Designing a nanobody against a BLUF domain-containing protein from Rhodospirillales

The site on this BLUF domain-containing protein from Rhodospirillales posed a problem of mixed chemistry. Leucine, proline and phenylalanine lay among aspartates, arginines and small polar residues, so a binder had to cover nonpolar surface without stranding polar groups away from water or a hydrogen-bonding partner. All structures and outcomes here were computed from models of the interface, not measured.

Target sequence: MFTFDTTSDPFLRMSLTGTVTEDDERSYLEALKQLSERQSPFGLISIIDIESGEVTHETRRAQNMWFKENRAHLAEVCFGLVRVRPKIDPEESDEAFIRAMPFPTRRVAREEDVLPILRDWLELYDNKRGQA

Starting nanobody: QVQLQESGGGLVQPGGSLRLSCAASGTIIGLSLMGWYRQAPGKERELVASIFKSGSISYAESVEGRFTISRDNVKNTLYLQMNSLKPEDTAMYYCRDVIEQSWGQGTQVTVSS

Modelled complex:
Amino acid sequence: MFTFDTTSDPFLRMSLTGTVTEDDERSYLEALKQLSERQSPFGLISIIDIESGEVTHETRRAQNMWFKENRAHLAEVCFGLVRVRPKIDPEESDEAFIRAMPFPTRRVAREEDVLPILRDWLELYDNKRGQA
Amino acid sequence: QVQLQESGGGLVQPGGSLRLSCAASGTIIGLSLMGWYRQAPGKERELVASIFKSGSISYAESVEGRFTISRDNVKNTLYLQMNSLKPEDTAMYYCRDVIEQSWGQGTQVTVSS
Repeated sequence: MFTFDTTSDPFLRMSLTGTVTEDDERSYLEALKQLSERQSPFGLISIIDIESGEVTHETRRAQNMWFKENRAHLAEVCFGLVRVRPKIDPEESDEAFIRAMPFPTRRVAREEDVLPILRDWLELYDNKRGQA
Repeated sequence: QVQLQESGGGLVQPGGSLRLSCAASGTIIGLSLMGWYRQAPGKERELVASIFKSGSISYAESVEGRFTISRDNVKNTLYLQMNSLKPEDTAMYYCRDVIEQSWGQGTQVTVSS
């Protein structure tokens, strides 16, 4: 199941949980397109907790192309990404992913840890805009 | 604690104007990210306008050019000037301190022909 929750804008929440279908993957890619068209600042919460199925190679490739094509724009409007991964091995490194992102990025196990991180990044983002 | 009190809603004809106010206590609005949000019946709440501590302003595409957000740091009050109102602007309007995660109770705006 894929959900895209914008009710707490500028904190935008995407989740991919339970059973993942082709329609879920299509909805995910459409949400990415909406983000690239957005002109106002945002922070992103990405939740992945898949029980059955998996994200296809085609969807991963489309996601990677999207980041590459929209890198400069995302650097301008995204103040950060927090990835919620409840089942992640804590010894598994996330450094390569973080280094690839054009904005602050962090991984956490629990969703309740997200908002303090995004608030701190939002304040830093706002301070940089005020100094220009 | 942060308290936000909206006022200035009402019934207005299409093409009319309203000015919303949000009186704040327990926070300093000039040091926070402040926003106006709205929720129409049967729809999700959406951001209408925001003003950053830096003074930078963002608007939803549907209201840009018609609505103006501002603040008075002496009165600690946030404003939304709404011009050229349309029936689609009918909603409950909320003030929010985004940093403190605090919401007002809302003020109703109804645009009716």

Numbering ran sequentially along each chain and followed no antibody scheme. At the start, the nanobody's framework met target T7 and D9, its CDR1 touched L122, and its CDR2 met P41 and D126. Its CDR3 reached both the target's S8 to F11 stretch and the helical surface around R119. This design served as the current lead until a variant improved on it.

Variant 1 combined S to H at position 58 with R to K at position 96, and predicted affinity was lower. In CDR2, S58 had only grazed target S40 and P41, while R96 in CDR3 had hydrogen-bonded to target S8 and the backbone of D9. The variant could not be placed reliably on the target, and neither edit could be singled out.

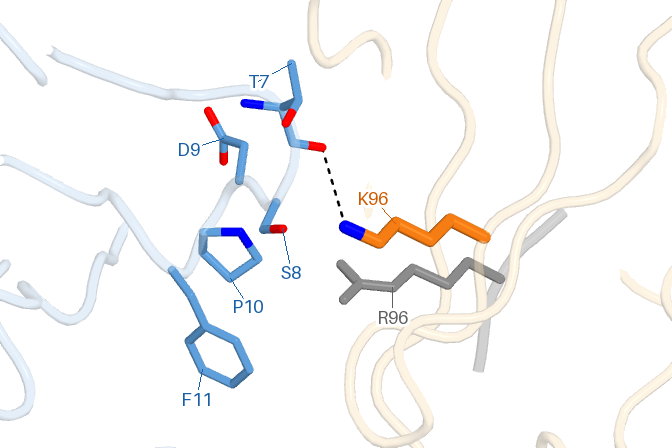
R to K at position 96 beside target T7 to F11, with the old side chain in gray, the new one in orange and target residues in blue. Dashes in these pictures mark polar contacts in a single prediction; the text goes by what most predictions agree on, which may be fewer bonds.

Variant 2, R to M at position 96 with Q to I at position 101, gave a large predicted loss. Methionine could not reproduce the arginine's hydrogen bonds, and isoleucine replaced a CDR3 glutamine that had rested against target L115. No dependable model of the complex emerged to show which change mattered.

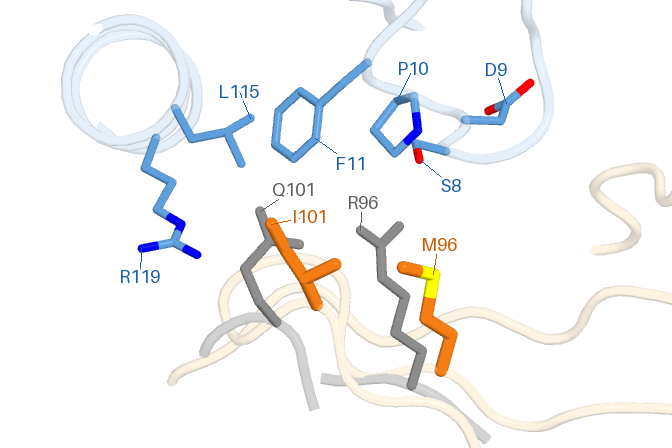
R to M at position 96 and Q to I at position 101, with target S8 to F11, L115 and R119.

Variant 3 changed only S to L at position 58, and its predicted affinity was much lower. A small hydroxyl group at the edge of target S40 and P41 gave way to a longer hydrocarbon. Leucine may have suited that loop poorly, although its placement was too uncertain to tell.

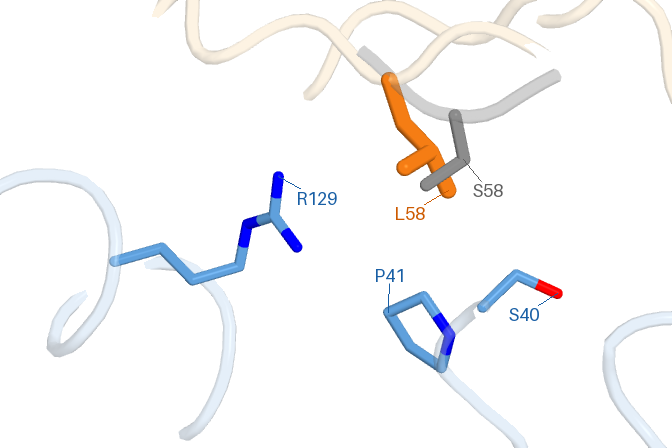
S to L at position 58, with target S40, P41 and R129.

Variant 4, I to T at position 57, brought a large predicted loss. This CDR2 isoleucine had made no consistent contact with the target, and the variant had no reliable binding geometry, so the contacts did not explain the result.

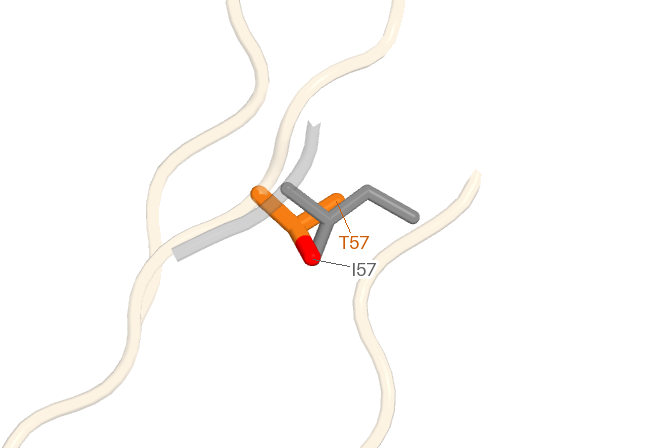
I to T at position 57, with no target residue near enough to be drawn.

Variant 5 paired S to T at position 58 with Q to G at position 101, and its higher predicted affinity made it the current lead. Threonine, which kept the hydroxyl and added a methyl group, packed against target S40 where serine had only brushed it. Glycine gave up the packing on target L115 and lay just within reach of R119, while binder R96 lost its hydrogen bond to target S8. The closer fit at position 58 was a plausible cause, but this variant alone could not separate the edits.

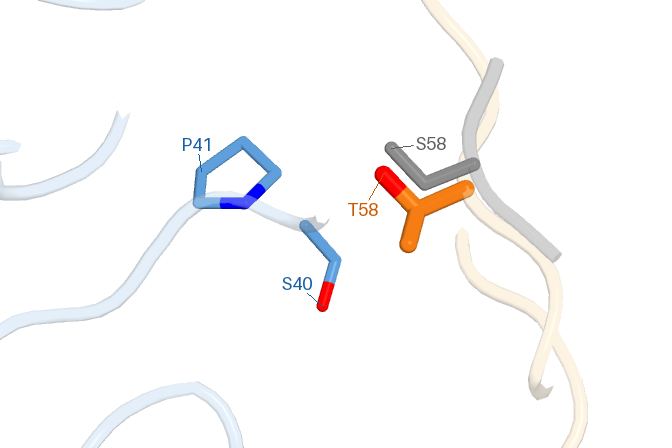
S to T at position 58, with target S40 and P41.

In variant 6, V to A at position 98 left predicted affinity far lower. The CDR3 valine had sat against target P10 and F11. Alanine probably offered too little nonpolar surface to these rings, though no trustworthy bound structure was available to confirm it.

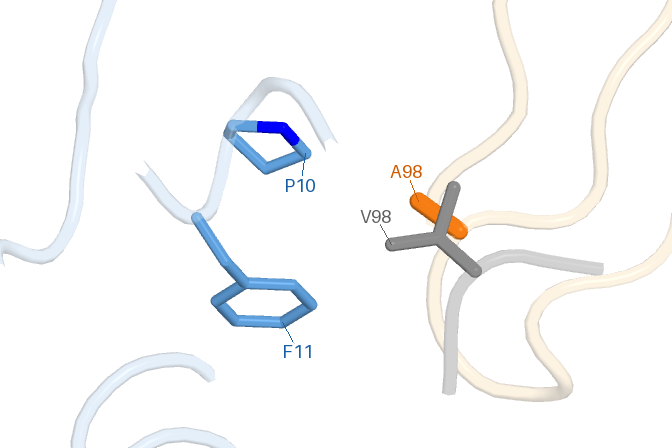
V to A at position 98, with target P10 and F11.

Variant 7 carried S to D at position 56, and predicted affinity was essentially unchanged, so the edit was not kept. A glancing contact between this CDR2 serine and target R129 became a salt bridge. The cost of drawing both charges partly out of water may have cancelled their attraction.

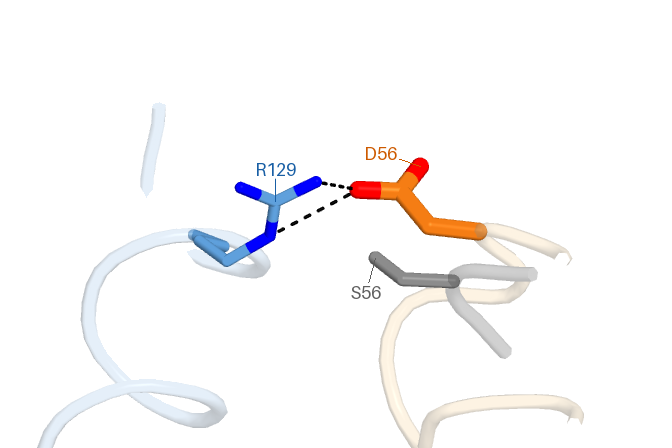
S to D at position 56, with target R129.

Variant 8 joined L to Y at position 33 with T to L at position 58, for a large predicted loss. L33 in CDR1 had lain against target P10 and L122, and binder T58 against target S40. Both replacements added bulk, but the complex could not be modelled with confidence, and their separate effects remained unknown.

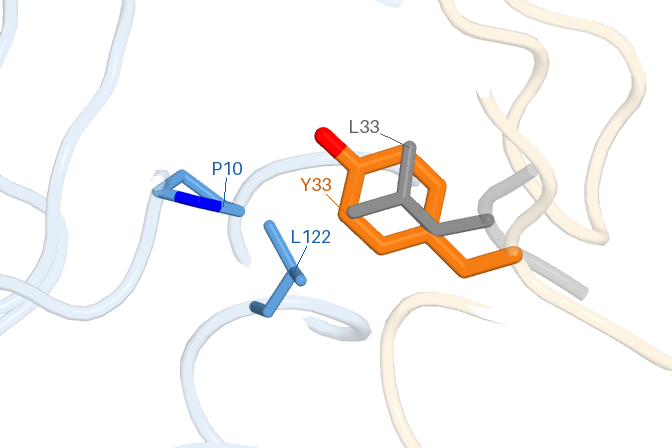
L to Y at position 33, with target P10 and L122.

With V to Q at position 98 and I to L at position 99, variant 9 had much lower predicted affinity. The first edit put a polar amide where valine had covered target P10 and F11. The second moved the branch point of a residue that had packed against target R119 and L122 and hydrogen-bonded to R119 through its own backbone. Either could have disturbed CDR3, whose new placement was unresolved.

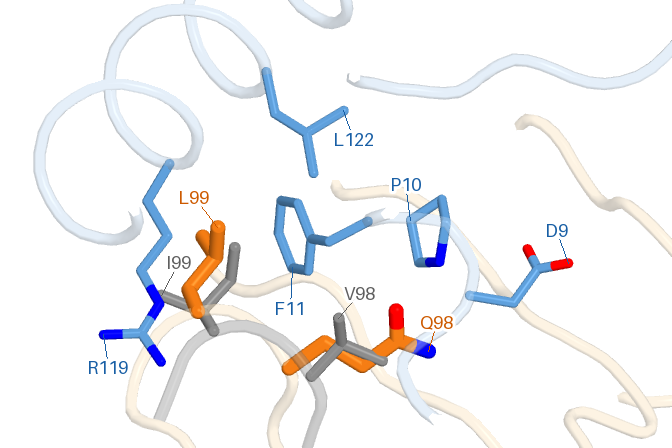
V to Q at position 98 and I to L at position 99, with target D9, P10, F11, R119 and L122.

Variant 10 changed V to W at position 98, and the predicted loss was large. No convincing arrangement replaced the valine's contacts with target P10 and F11. Since alanine had also fared badly, the position seemed to need a particular size as well as nonpolar character.

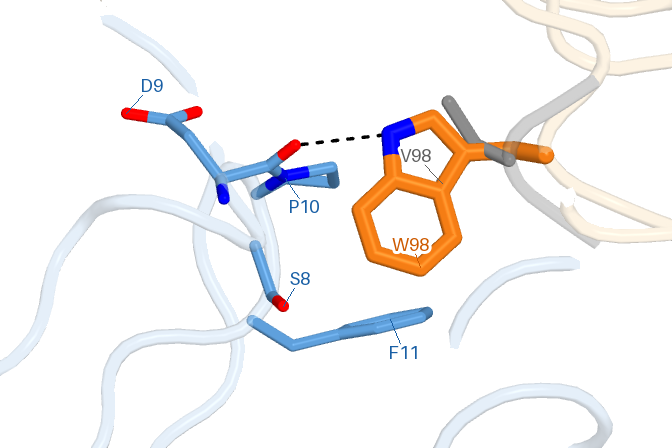
V to W at position 98, with target S8 to F11.

In variant 11, S to K at position 54 lowered predicted affinity. The CDR2 serine had hydrogen-bonded to target D126 through both its backbone and its hydroxyl. Lysine lost those bonds and lay against target G130, forming no salt bridge with the aspartate. A short, well-placed donor apparently served D126 better than an opposite charge on a long, flexible chain.

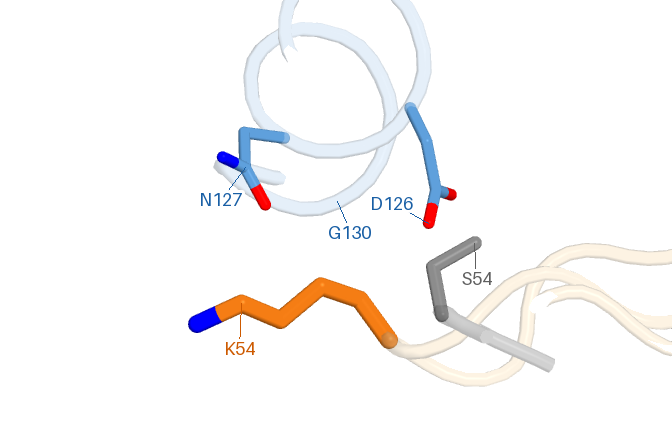
S to K at position 54, with target D126, N127 and G130.

Variant 12, G to Q at position 101, gave a predicted gain and became the current lead. The restored glutamine traded glycine's faint contact with target R119 for light contacts with S8, F11 and L115, and binder R96 recovered its hydrogen bond to target S8. Glutamine may have both extended and steadied the CDR3 surface. This design differed from the start only by T58, which isolated that threonine as beneficial.

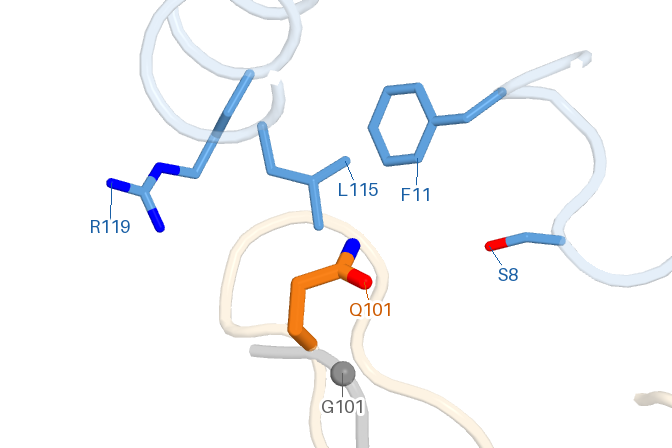
G to Q at position 101, with target S8, F11, L115 and R119.

Variant 13 changed R to A at position 96; predicted affinity was higher, and it took over as the current lead. Arginine had hydrogen-bonded to target S8 and to the backbone of S8 and D9, whereas alanine made no lasting contact. Binder I99 regained its backbone hydrogen bond to target R119, while binder K53 lost a hydrogen bond to target N127 and binder V98 came away from target P10. Arginine's bonds may not have repaid the cost of confining a long, charged side chain. The earlier losses with lysine and methionine had each involved a second edit, so they had never shown that arginine was needed.

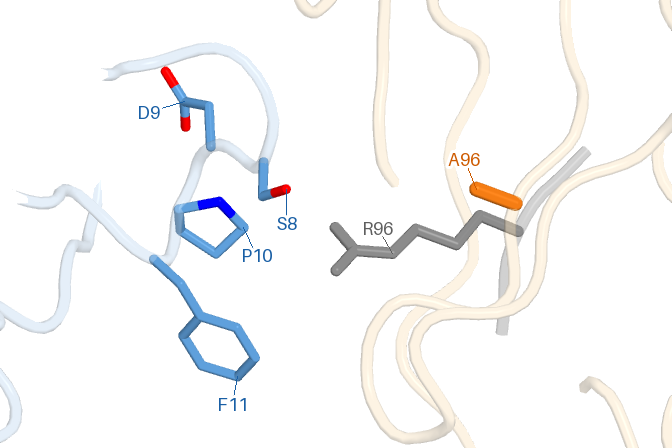
R to A at position 96, with target S8 to F11.

Variant 14, L to W at position 33, produced a predicted loss. Tryptophan met the same target residues as leucine, P10 and L122, but the surrounding contacts shifted. Binder F52 left target L122 and binder V98 moved from target F11 to P10, while binder T58 and Q101 gained packing on target P41 and S8, respectively. The large ring may have displaced its neighbours from better positions.

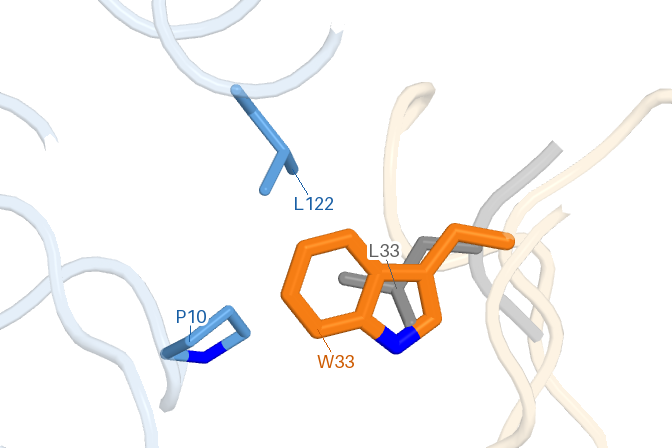
L to W at position 33, with target P10 and L122.

Variant 15 combined T to L at position 58 with V to A at position 98, and predicted affinity was far lower. Leucine pressed against target S40 and P41, which threonine only skimmed in the current lead, and alanine met target P10 where valine had met F11. In the framework, Y37 exchanged its bond to the backbone of target D9 for a side-chain bond and packing, while R45 and L47 lost their packing on target T7 and D9. The added contacts, including binder F52 against target R129, evidently did not compensate.

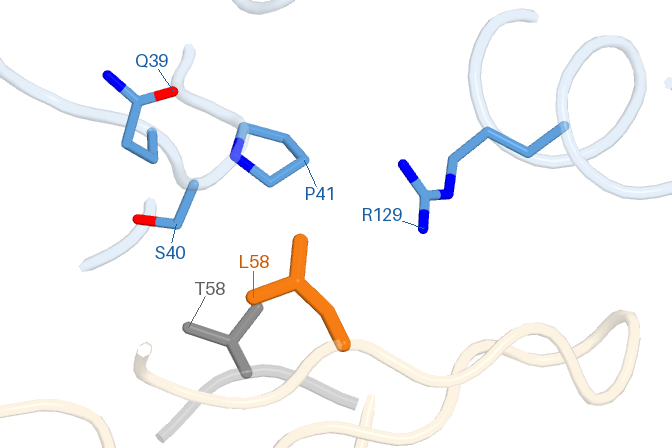
T to L at position 58, with target Q39, S40, P41 and R129.

Variant 16 carried T to L at position 58 alone and showed a predicted loss. Leucine settled against target P41, but binder F52 lost its packing on target P41 and L122, and binder L33 left target P10. Despite new contacts from binder K53, V98 and Q101, leucine seemed to crowd out more useful packing. The larger loss in variant 15 suggested that alanine at position 98 had added a cost of its own.

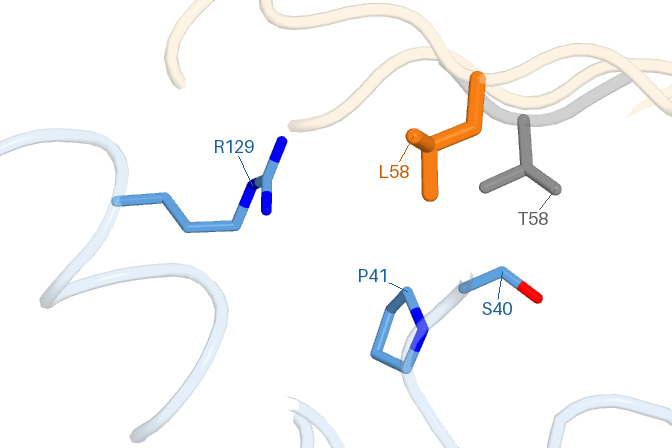
T to L at position 58, with target S40, P41 and R129.

Variant 17 paired L to Y at position 33 with I to T at position 57, and predicted affinity was lower. Tyrosine kept the contact with target L122 but lost P10, and position 57 still made no consistent contact. Binder V98 shifted from target F11 to P10, while binder F52 and T58 picked up target Y125 and P41, respectively. Threonine at position 57 had been unfavorable alone in an earlier background, so the loss could not be assigned to tyrosine.

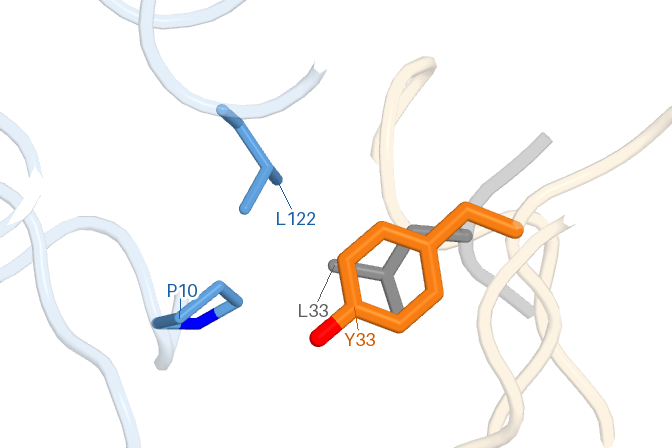
L to Y at position 33, with target P10 and L122.

The best design overall was variant 13, carrying S to T at position 58 and R to A at position 96. Its predicted affinity was much higher than that of the start, and its interface was modelled with confidence.

Final nanobody: QVQLQESGGGLVQPGGSLRLSCAASGTIIGLSLMGWYRQAPGKERELVASIFKSGSITYAESVEGRFTISRDNVKNTLYLQMNSLKPEDTAMYYCADVIEQSWGQGTQVTVSS

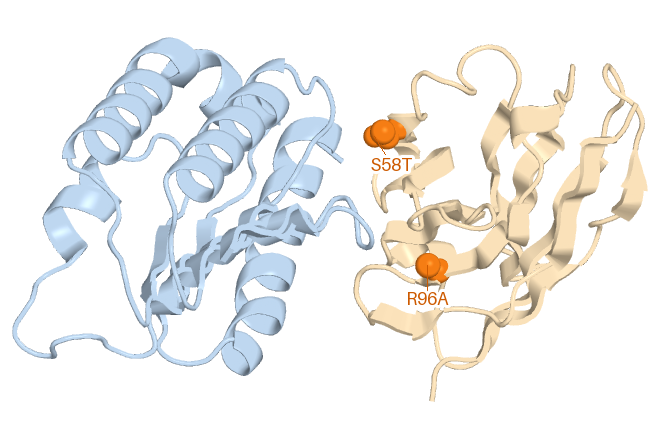
The final complex, with the target in pale blue, the binder in pale orange and the side chains that differ from the start as orange spheres.

Overall, the predictions favored a binder with medium-sized nonpolar side chains on the target's nonpolar patches: L33 on P10 and L122, V98 on F11, and I99 on R119 and L122, joined by the aromatic F52 across P41, L122 and D126. Polar contacts surrounded this packing. Binder S54 and the K53 backbone bonded to target D126, binder S56 to target R129, and binder Q101 to target S8 while resting on L115. Framework Y37, R45 and L47, which were never edited, held the target's T7 to D9 loop.

The predictions also favored threonine at position 58, alanine over arginine at 96, glutamine over glycine at 101, a short hydrogen-bond donor at 54, and keeping isoleucine at 57. They disfavored leucine at 58, tryptophan at 33, lysine at 54, and either shrinking or greatly enlarging the valine at 98. An added salt bridge to target R129 brought no predicted gain.